# Nanobody design against a DUF4198 domain-containing protein

Target, a DUF4198 domain-containing protein from Campylobacterales: MILIGLGSQLVAHTLWIDDNFKVHQGHMHQESLQNSKHRIAKQEIDNFLCLKDSIVKKSNGNTIAKSGCDAIFVTLHSGYYTKTPYGTKKLSKDKIKMPIESWESIESVKRLYTDNKTPYRHGLELVLRNNLSGLKVGDKARLTVYYKGKVLSGVILANGHKTIGMSDKNGHVNIKIRHKGLQNIKASYTRKGDGVKCDKIIHTTTLNFKINP

Starting nanobody, numbered sequentially along the chain: EVQLVESGGGVVQPGRSLRLSCAASGFPFRLFSMHWVRQAPGKGLEWIGNINQFGKTNYNPSLKSLVTISRDDSTNTLYLQMNSLRAEDTAIYYCAREPPPFFYNYDDDFGLAYWGKGTLVTVSS

Predicted starting complex, target first:
């Protein structure tokens, strides 16, 4: 069955963090964020970390000090999903009669407001090695992929359904910047599940930063 | 480019066995779940089963006793072993790859992003 209704300018479902530190989930419009189909995440947020002046501080996600954050790293509550012939259910494998594929989903998003080249050491994470002020359309975003603070090879980067890169043995991957405004670079790392509640554990993270006009 | 090429189809007598192959290229095969799907004449698509990158399989319960899915990551090849073939197993058999992983909800894509052209299996006397 062909999915109808997604415009060519919308990306697949993703996460992003705006200039007011709010977490959005939905379909981001790359060229006109106001045309995005999305909602603000609230109770979905499990952990909200603010980096300010090299200090990491946990927040409840609804209150940010007036001084702001240099970077924000957010983790959502994990959940179980099982694909069936009738669609995907938010249920573990052991609760589904005809499972096609089952996974635990672990999602995070990081937004850079300033340079941050040090990992938060929480789960799957992308670290930008470039200085933000020097990046423009046509440049390569030079990324390092970490899992719990250690470099990780073989991590797939994708844009919607298209794989756009994979981390090397040093955890490095370079992604061309193709548009101005808020960037949304996605990575995925899959681990083996327990076979009972899920067949695999899918870690998905996004990295946001702005490319100025 | 992602490419999936099925082979091994043909005419077989009822009761015989047949092994289908799917040669994959253009993506890191070892990192993706792979599926077999078939379409009998005049019928809709029927999911047969899958195998994930860790070797875990799931099968359509109605076909579970008749089929085995395996993979060889060193040759980027997916296999479907079919036993005790019946006339109703006549179909075009497709291999398919899952889409890249990302956040999904209940209104997501239907999950199989890349398909081969299929190989025809005809079971007749």
């Amino acid at each position: 069955m062909i999915l109808i209704g997604l415009g060519s300018q919308l990306v697949a479902h993703t996460l992003w963090i705006d200039d007011n530190f709010k977490v959005h989930q939905g379909h981001m419009h790359q060229e006109s964020l106001q045309n995005s189909k999305h909602r603000i995440a609230k109770q979905e947020i499990d952990n909200f970390l603010c980096l300010k002046d090299s200090i990491v501080k946990k927040s409840n996600g609804n209150t940010i000090a007036k001084s702001g954050c240099d970077a924000i790293f957010v983790t959502l509550h994990s959940g179980y999903y099982t694909k069936t012939p009738y669609g995907t259910k938010k249920l573990s494998k052991d609760k589904i009669k005809m499972p096609i594929e089952s996974w635990e989903s672990i999602e995070s998003v990081k937004r850079l407001y300033t340079d941050n080249k040090t990992p938060y050491r929480h789960g799957l994470e992308l670290v930008l090695r470039n200085n933000l002020s020097g990046l423009k359309v046509g440049d390569k975003a030079r990324l390092t992929v970490y899992y719990k603070g250690k470099v990780l090879s073989g991590v797939i980067l994708a844009n919607g359904h298209k794989t756009i890169g994979m981390s090397d043995k040093n955890g490095h991957v370079n992604i061309k910047i193709r548009h101005k405004g808020l960037q949304n670079i996605k990575a995925s790392y899959t681990r083996k599940g327990d076979g009972v509640k899920c067949d695999k554990i899918i870690h998905t993270t996004t990295l946001n930063f702005k490319i100025n006009p | 480019e992602v490419q999936l090429v099925e082979s091994g189809g043909g005419v077989v007598q009822p009761g015989r066995s047949l092994r289908l192959s799917c040669a994959a290229s253009g993506f890191p095969f070892r990192l993706f779940s792979m599926h077999w799907v078939r379409q009998a004449p005049g019928k809709g698509l029927e999911w047969i089963g899958n195998i994930n990158q860790f070797g875990k399989t799931n099968y359509n319960p109605s076909l579970k006793s008749l089929v085995t899915i395996s993979r060889d990551d060193s040759t980027n090849t997916l296999y479907l072993q079919m036993n005790s073939l019946r006339a109703e197993d006549t179909a075009i058999y497709y291999c398919a790859r899952e889409p890249p992983p990302f956040f999904y909800n209940y209104d997501d894509d239907f999950g199989l992003a890349y398909w081969g052209k299929g190989t025809l299996v005809t079971v007749s006397s």

All structures and outcomes here come from computational prediction, not from an assay.

## The start of CDR3

Step 1. With P100T in place, predicted binding falls. The binder's Pro100 only grazes target His161 and Thr163, while threonine finds no lasting partner and the binder shifts. Proline may matter more for shaping the loop than for contact, and it stays.

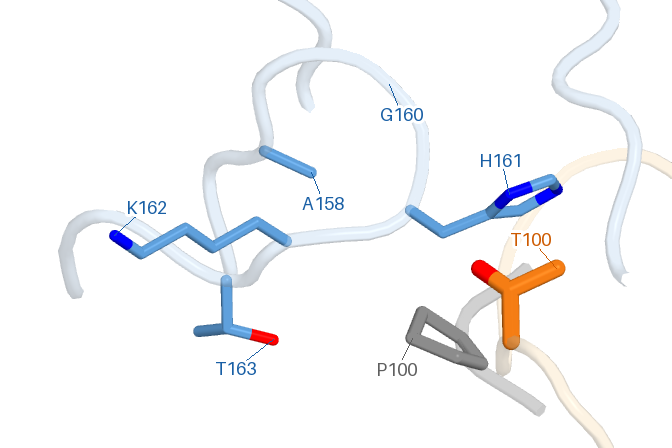
P100T near target His161 and Thr163, with the old side chain in gray, the new one in orange and target residues in blue. Dashes in these pictures mark polar contacts in a single prediction; the text goes by what most predictions agree on, which may be fewer bonds.

Step 2. The R97Y variant's predicted engagement with the target fades sharply. Arg97, at the base of CDR3, has no persistent target contact, yet with tyrosine the binder cannot be placed reliably. The contacts do not explain this, though arginine may support the loop. The starting design remains the running best.

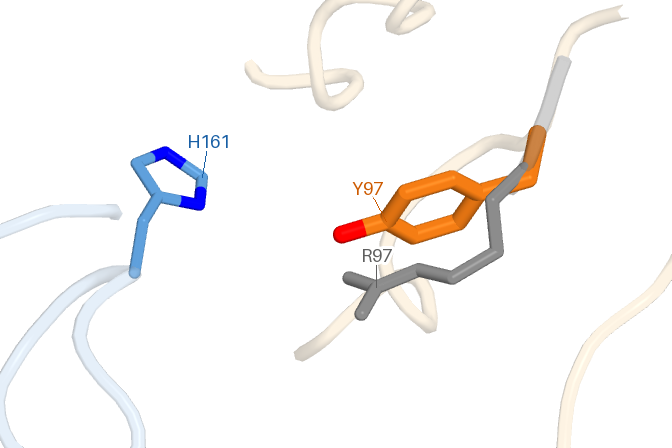
R97Y beside target His161.

## CDR2 and the far end of CDR3

Step 3. K56R+D108S+G111E is predicted to make the nanobody bind better. In CDR2, Lys56 rests against target Asp199, close to the like charge of target Lys93. Arg56 lies along target Lys192, Gly195 and Asp199 and hydrogen-bonds to the backbones of Gly193 and Asp199, though Lys192 is another positive neighbor.

In CDR3, Ser108 brushes target Gly87 and Thr88 where Asp108 has no regular partner, and Glu111 gives up glycine's faint contact with target Lys83. The binder shifts, and its Phe103 leaves target His13. No single swap can be credited, and all three carry forward.

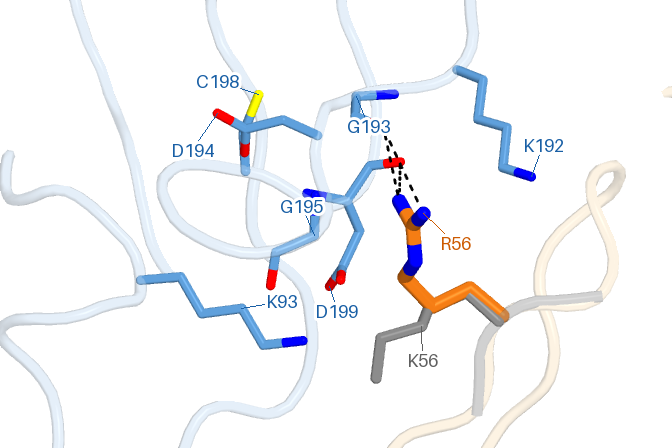
K56R among target Lys93, Lys192, Gly193, Gly195 and Asp199.

Step 4. If D107S is introduced, the computed verdict is essentially no change in binding. Asp107 in CDR3 only skims target His27, and serine holds no contact, while framework Leu45 gains packing against target Leu6. The swap is not kept.

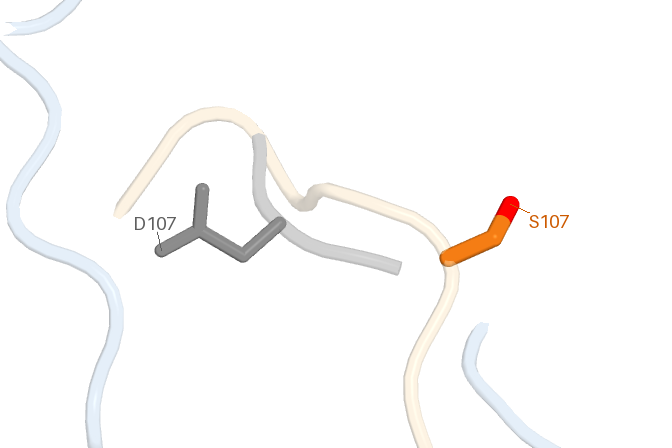
D107S, with the old binder laid onto the new pose and no target residue near enough to draw.

Step 5. The D107T variant is expected to bind about as well as the running best. Threonine trades the light touch on target His27 for similar ones on Gly87 and Thr88. Binder Leu45 and Pro99 pick up target Leu6 and Leu10 respectively, while binder Tyr104 loses target Ile202. Position 107 seems tolerant of small polar residues, and aspartate stays.

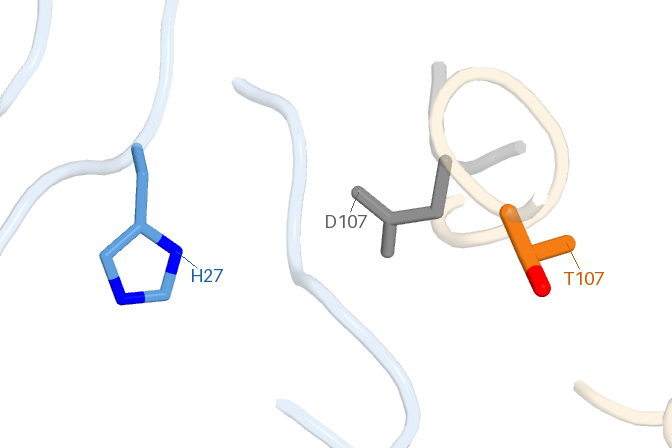
D107T near target His27.

## Aromatic positions in the loops

Step 6. With F32H+F102W+S108N in place, modelled binding stays roughly level. In CDR1, histidine loosens Phe32's contact with target Ile156. In CDR3, Phe102 covers target Ile156 to Ala158, Lys186 to Ser188 and Thr204, whereas tryptophan retains only Ile156, Ala158, Lys186 and Ser188. Asn108 just reaches target Thr88. These changes may be minor or may offset each other, and none is kept.

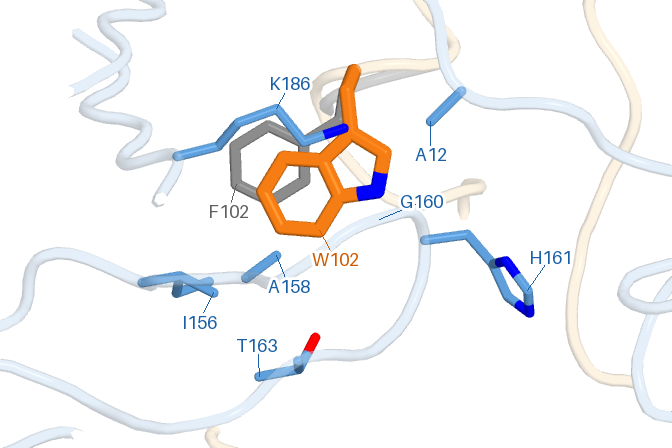
F102W against target Ile156, Ala158 and Lys186.

Step 7. The F54S+R56K variant's computed engagement with the target drops steeply. In the running best, Phe54 of CDR2 lies across target Thr190, Arg191 and Lys192, and Arg56 bonds to the adjoining target loop. The variant has no dependable bound arrangement. Since the starting design accommodates Lys56, losing the ring is the likelier cause, though this step does not separate the swaps. Both are dropped.

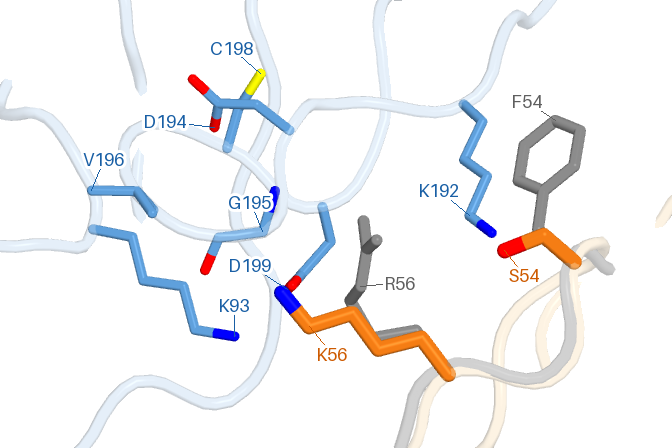
F54S+R56K laid onto the earlier design's pose, near target Lys93, Lys192 and Asp199.

Step 8. F102I makes the nanobody a better binder in the prediction. Isoleucine keeps phenylalanine's packing on the target strands at Ile156 to Ala158 and Lys186 to Ser188, loses Thr204, and adds a hydrogen bond from its own backbone to Lys186. Binder Phe103 leaves target Ala12 and gains Ala158, Lys162 and Thr163. Binder Ser33 loses its bond to target Glu101, and binder Pro101 its packing on target Ser188.

A compact, branched side chain may let the loop sit closer to these strands than phenylalanine or tryptophan allows. Ile102 joins the running best.

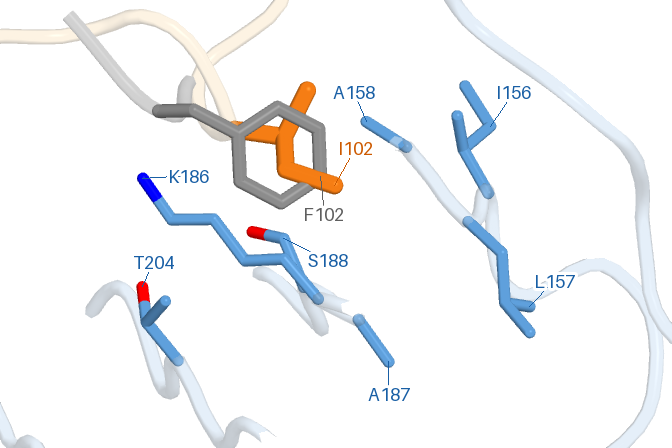
F102I against target Ile156 to Ala158 and Lys186 to Ser188.

## The polar edge of CDR2, with CDR3

Step 9. If N58I+P101I+E111H is introduced, the predicted verdict is severe impairment. Asn58 in CDR2 hydrogen-bonds to target Lys93, Asp199 and the Ile100 backbone, whereas isoleucine merely packs against Pro99 to Glu101. In CDR3, Ile101 adds target Thr190 and Lys200 to proline's contact with Ile202. Glu111, which now bonds to target Ser8 and the Gly7 backbone, becomes a histidine that touches Gly7 and Leu10 and bonds to the Ser8 backbone.

Framework Trp47 gains target Ile4, but it and Asn60 lose target Met98, and Arg56 loses its bond to the target Asp199 backbone. New packing plausibly fails to replace the polar network, although no swap is isolated. All are discarded.

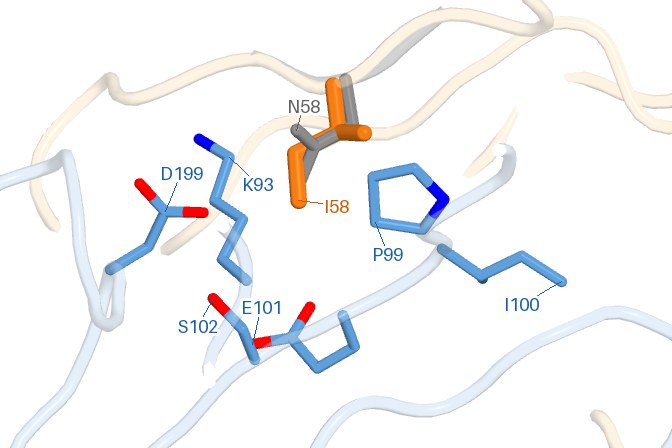
N58I among target Lys93, Pro99, Ile100, Glu101 and Asp199.

Step 10. The R56Q+F103H+F110E variant is expected to bind far less avidly than the running best. Gln56 still touches target Lys192 and Asp199 but lacks arginine's bonds to the backbone. His103 loses phenylalanine's seat on target Ala158 and His161 to Thr163. Phe110 leans on target Lys83, whereas Glu110 meets Leu10, and the binder moves. Replacing hydrophobic rings with polar groups may be the main cost. None of these swaps carries forward.

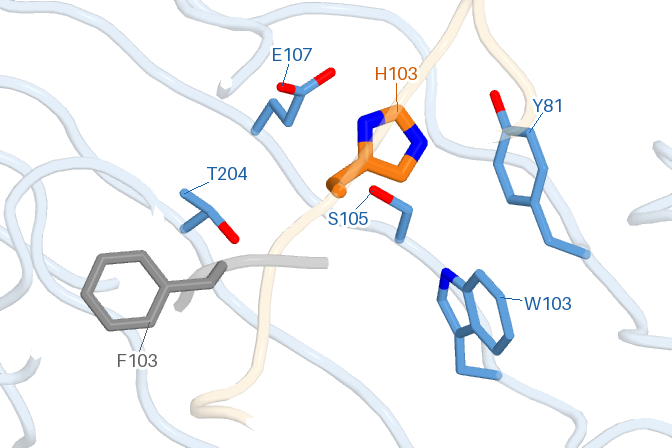
F103H, with the old binder laid onto the new pose, near target Tyr81, Trp103, Ser105 and Glu107.

Step 11. With R56K alone in place, predicted binding holds about steady. Lysine gives up the bonds to the target's Gly193 and Asp199 backbones, still rests on Asp199, and again sits near Lys93. Those bonds therefore seem dispensable here, which points further toward Phe54 in step 7 and cautions against crediting arginine for step 3. Arg56 is retained.

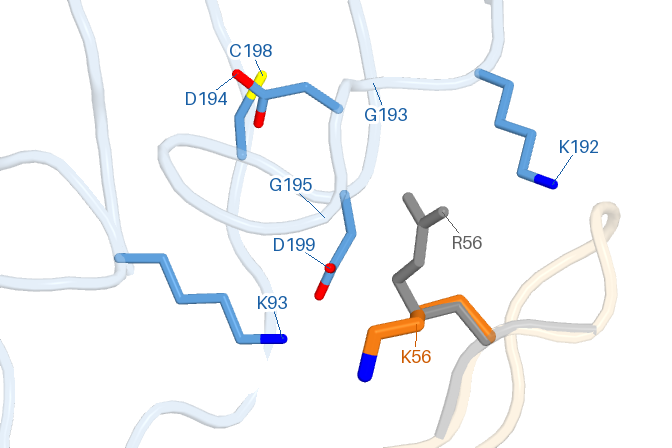
R56K near target Lys93, Lys192, Gly193 and Asp199.

## Target Glu101, Lys200 and the neighboring strands

Step 12. The S33R+I102L variant's modelled engagement with the target weakens greatly. In the running best, Ser33 of CDR1 hydrogen-bonds to target Lys200, and Ile102 fits against the strands around target Ala158 and Lys186. The variant yields no trustworthy complex. A bulky positive residue beside Lys200 is a plausible cause, but leucine's different shape could also contribute. Neither is kept.

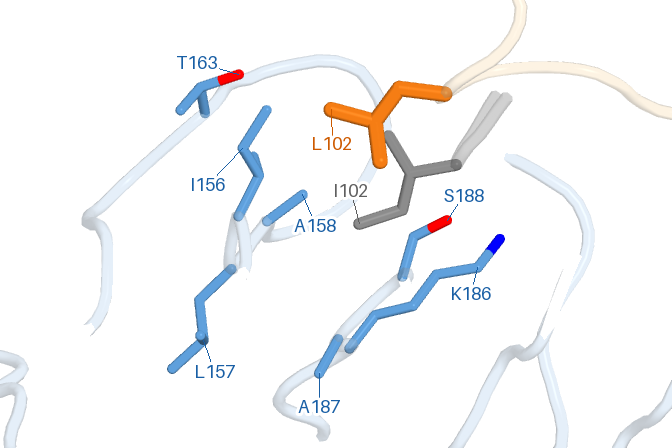
I102L beside target Ile156 to Ala158 and Lys186 to Ser188.

Step 13. Q53E+E98D is computed to make the nanobody bind better. Gln53 in CDR2 only grazes target Thr190 and Lys200, but glutamate packs against Lys200 and forms a salt bridge with it. In CDR3, Glu98's salt bridge to Lys200 gives way to one between Asp98 and target Lys83, with the like charge of target Glu101 still nearby.

Binder Asn52 gains a hydrogen bond to Glu101 and binder Phe54 reaches Lys200, while Arg56 loses its bond to the target Asp199 backbone. The gain may come from giving each lysine its own acidic partner. Both swaps enter the running best.

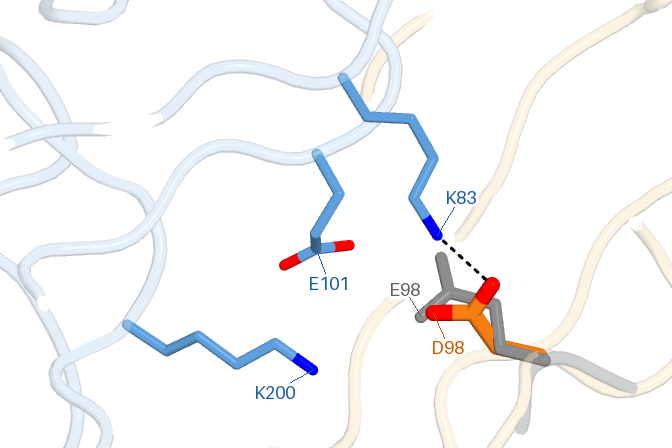
E98D among target Lys83, Glu101 and Lys200.

Step 14. If E53L is introduced, the prediction is a large loss of binding. Leucine cannot form glutamate's salt bridge and only brushes target Thr190 and Lys200. The contacts just gained by binder Asn52 and Phe54 disappear, although Arg56 recovers its bond to target Asp199. This single swap suggests that the charge pair organizes CDR2's contacts, and Glu53 stays.

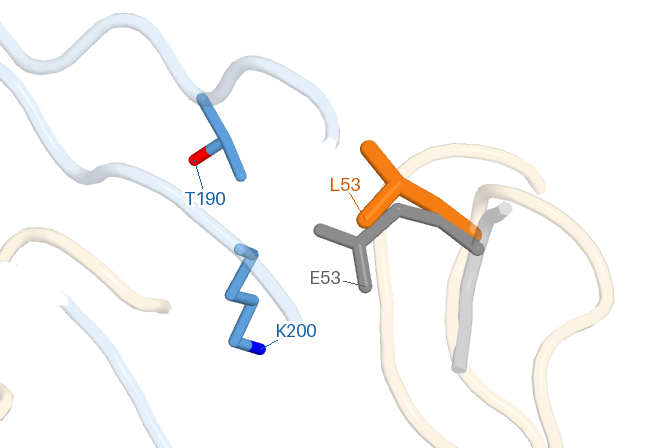
E53L beside target Thr190 and Lys200.

Step 15. The Y104L variant is predicted to bind less avidly than the running best. Tyr104 in CDR3 nestles among target Glu101, Trp103, Lys200 and Ile202 and hydrogen-bonds to Lys200, while leucine keeps only Trp103. Binder Asn50 and Asn52 lose their bonds to target Glu101, and binder Glu53 ends up near that like charge, though Arg56 regains its Asp199 bond. The site appears to suit tyrosine's reach and hydroxyl, and the swap is dropped.

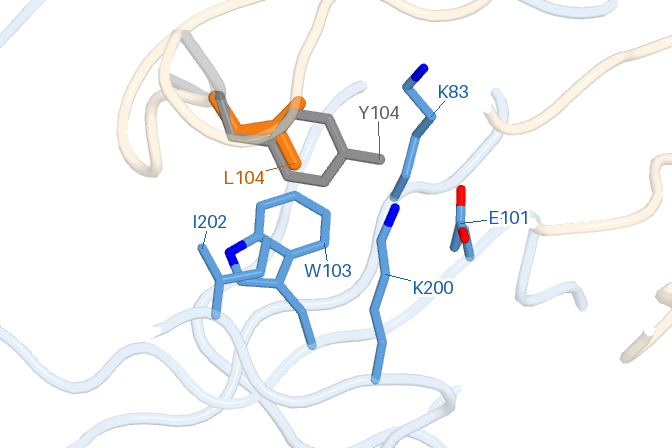
Y104L among target Glu101, Trp103, Lys200 and Ile202.

## The whole interface

The overall best design carries Q53E+K56R+E98D+F102I+D108S+G111E and is predicted to bind far better than the start, with a confidently modelled interface.

Its sequence: EVQLVESGGGVVQPGRSLRLSCAASGFPFRLFSMHWVRQAPGKGLEWIGNINEFGRTNYNPSLKSLVTISRDDSTNTLYLQMNSLRAEDTAIYYCARDPPPIFYNYDSDFELAYWGKGTLVTVSS

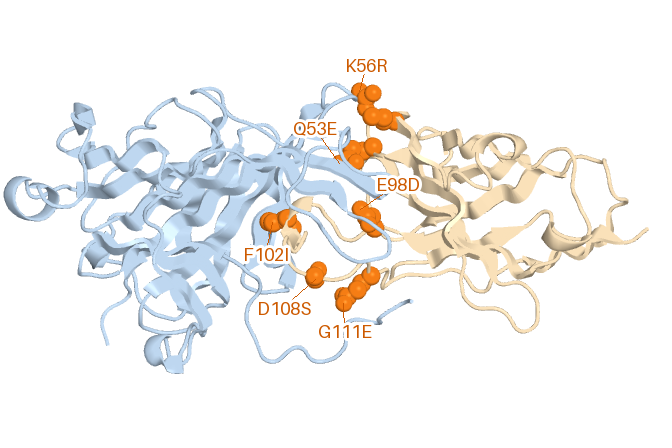
The final complex, with the target in pale blue, the binder in pale orange and side chains that differ from the start as orange spheres.

The predictions favor acidic side chains at binder positions 53 and 98, facing target Lys200 and Lys83. Around them, small polar residues at 33, 50, 52 and 58 supply hydrogen bonds to target Lys93, Glu101, Asp199 and Lys200. The target strands favor a compact, branched hydrophobe at 102 and tyrosine at 104. Binder Phe54, Phe103 and Phe110 also look worth keeping, though each is changed only in combination. Tyr106 and framework Trp47 add contacts but are untested.

Position 56 accepts arginine or lysine, and 107 accepts small polar residues. The predictions argue against leucine at 53 or 104 and, less certainly, against a large positive residue at 33, a hydrophobe at 58, or polar replacements for those phenylalanines. They also favor keeping Arg97 and Pro100, which seem to matter despite having little or no contact with the target.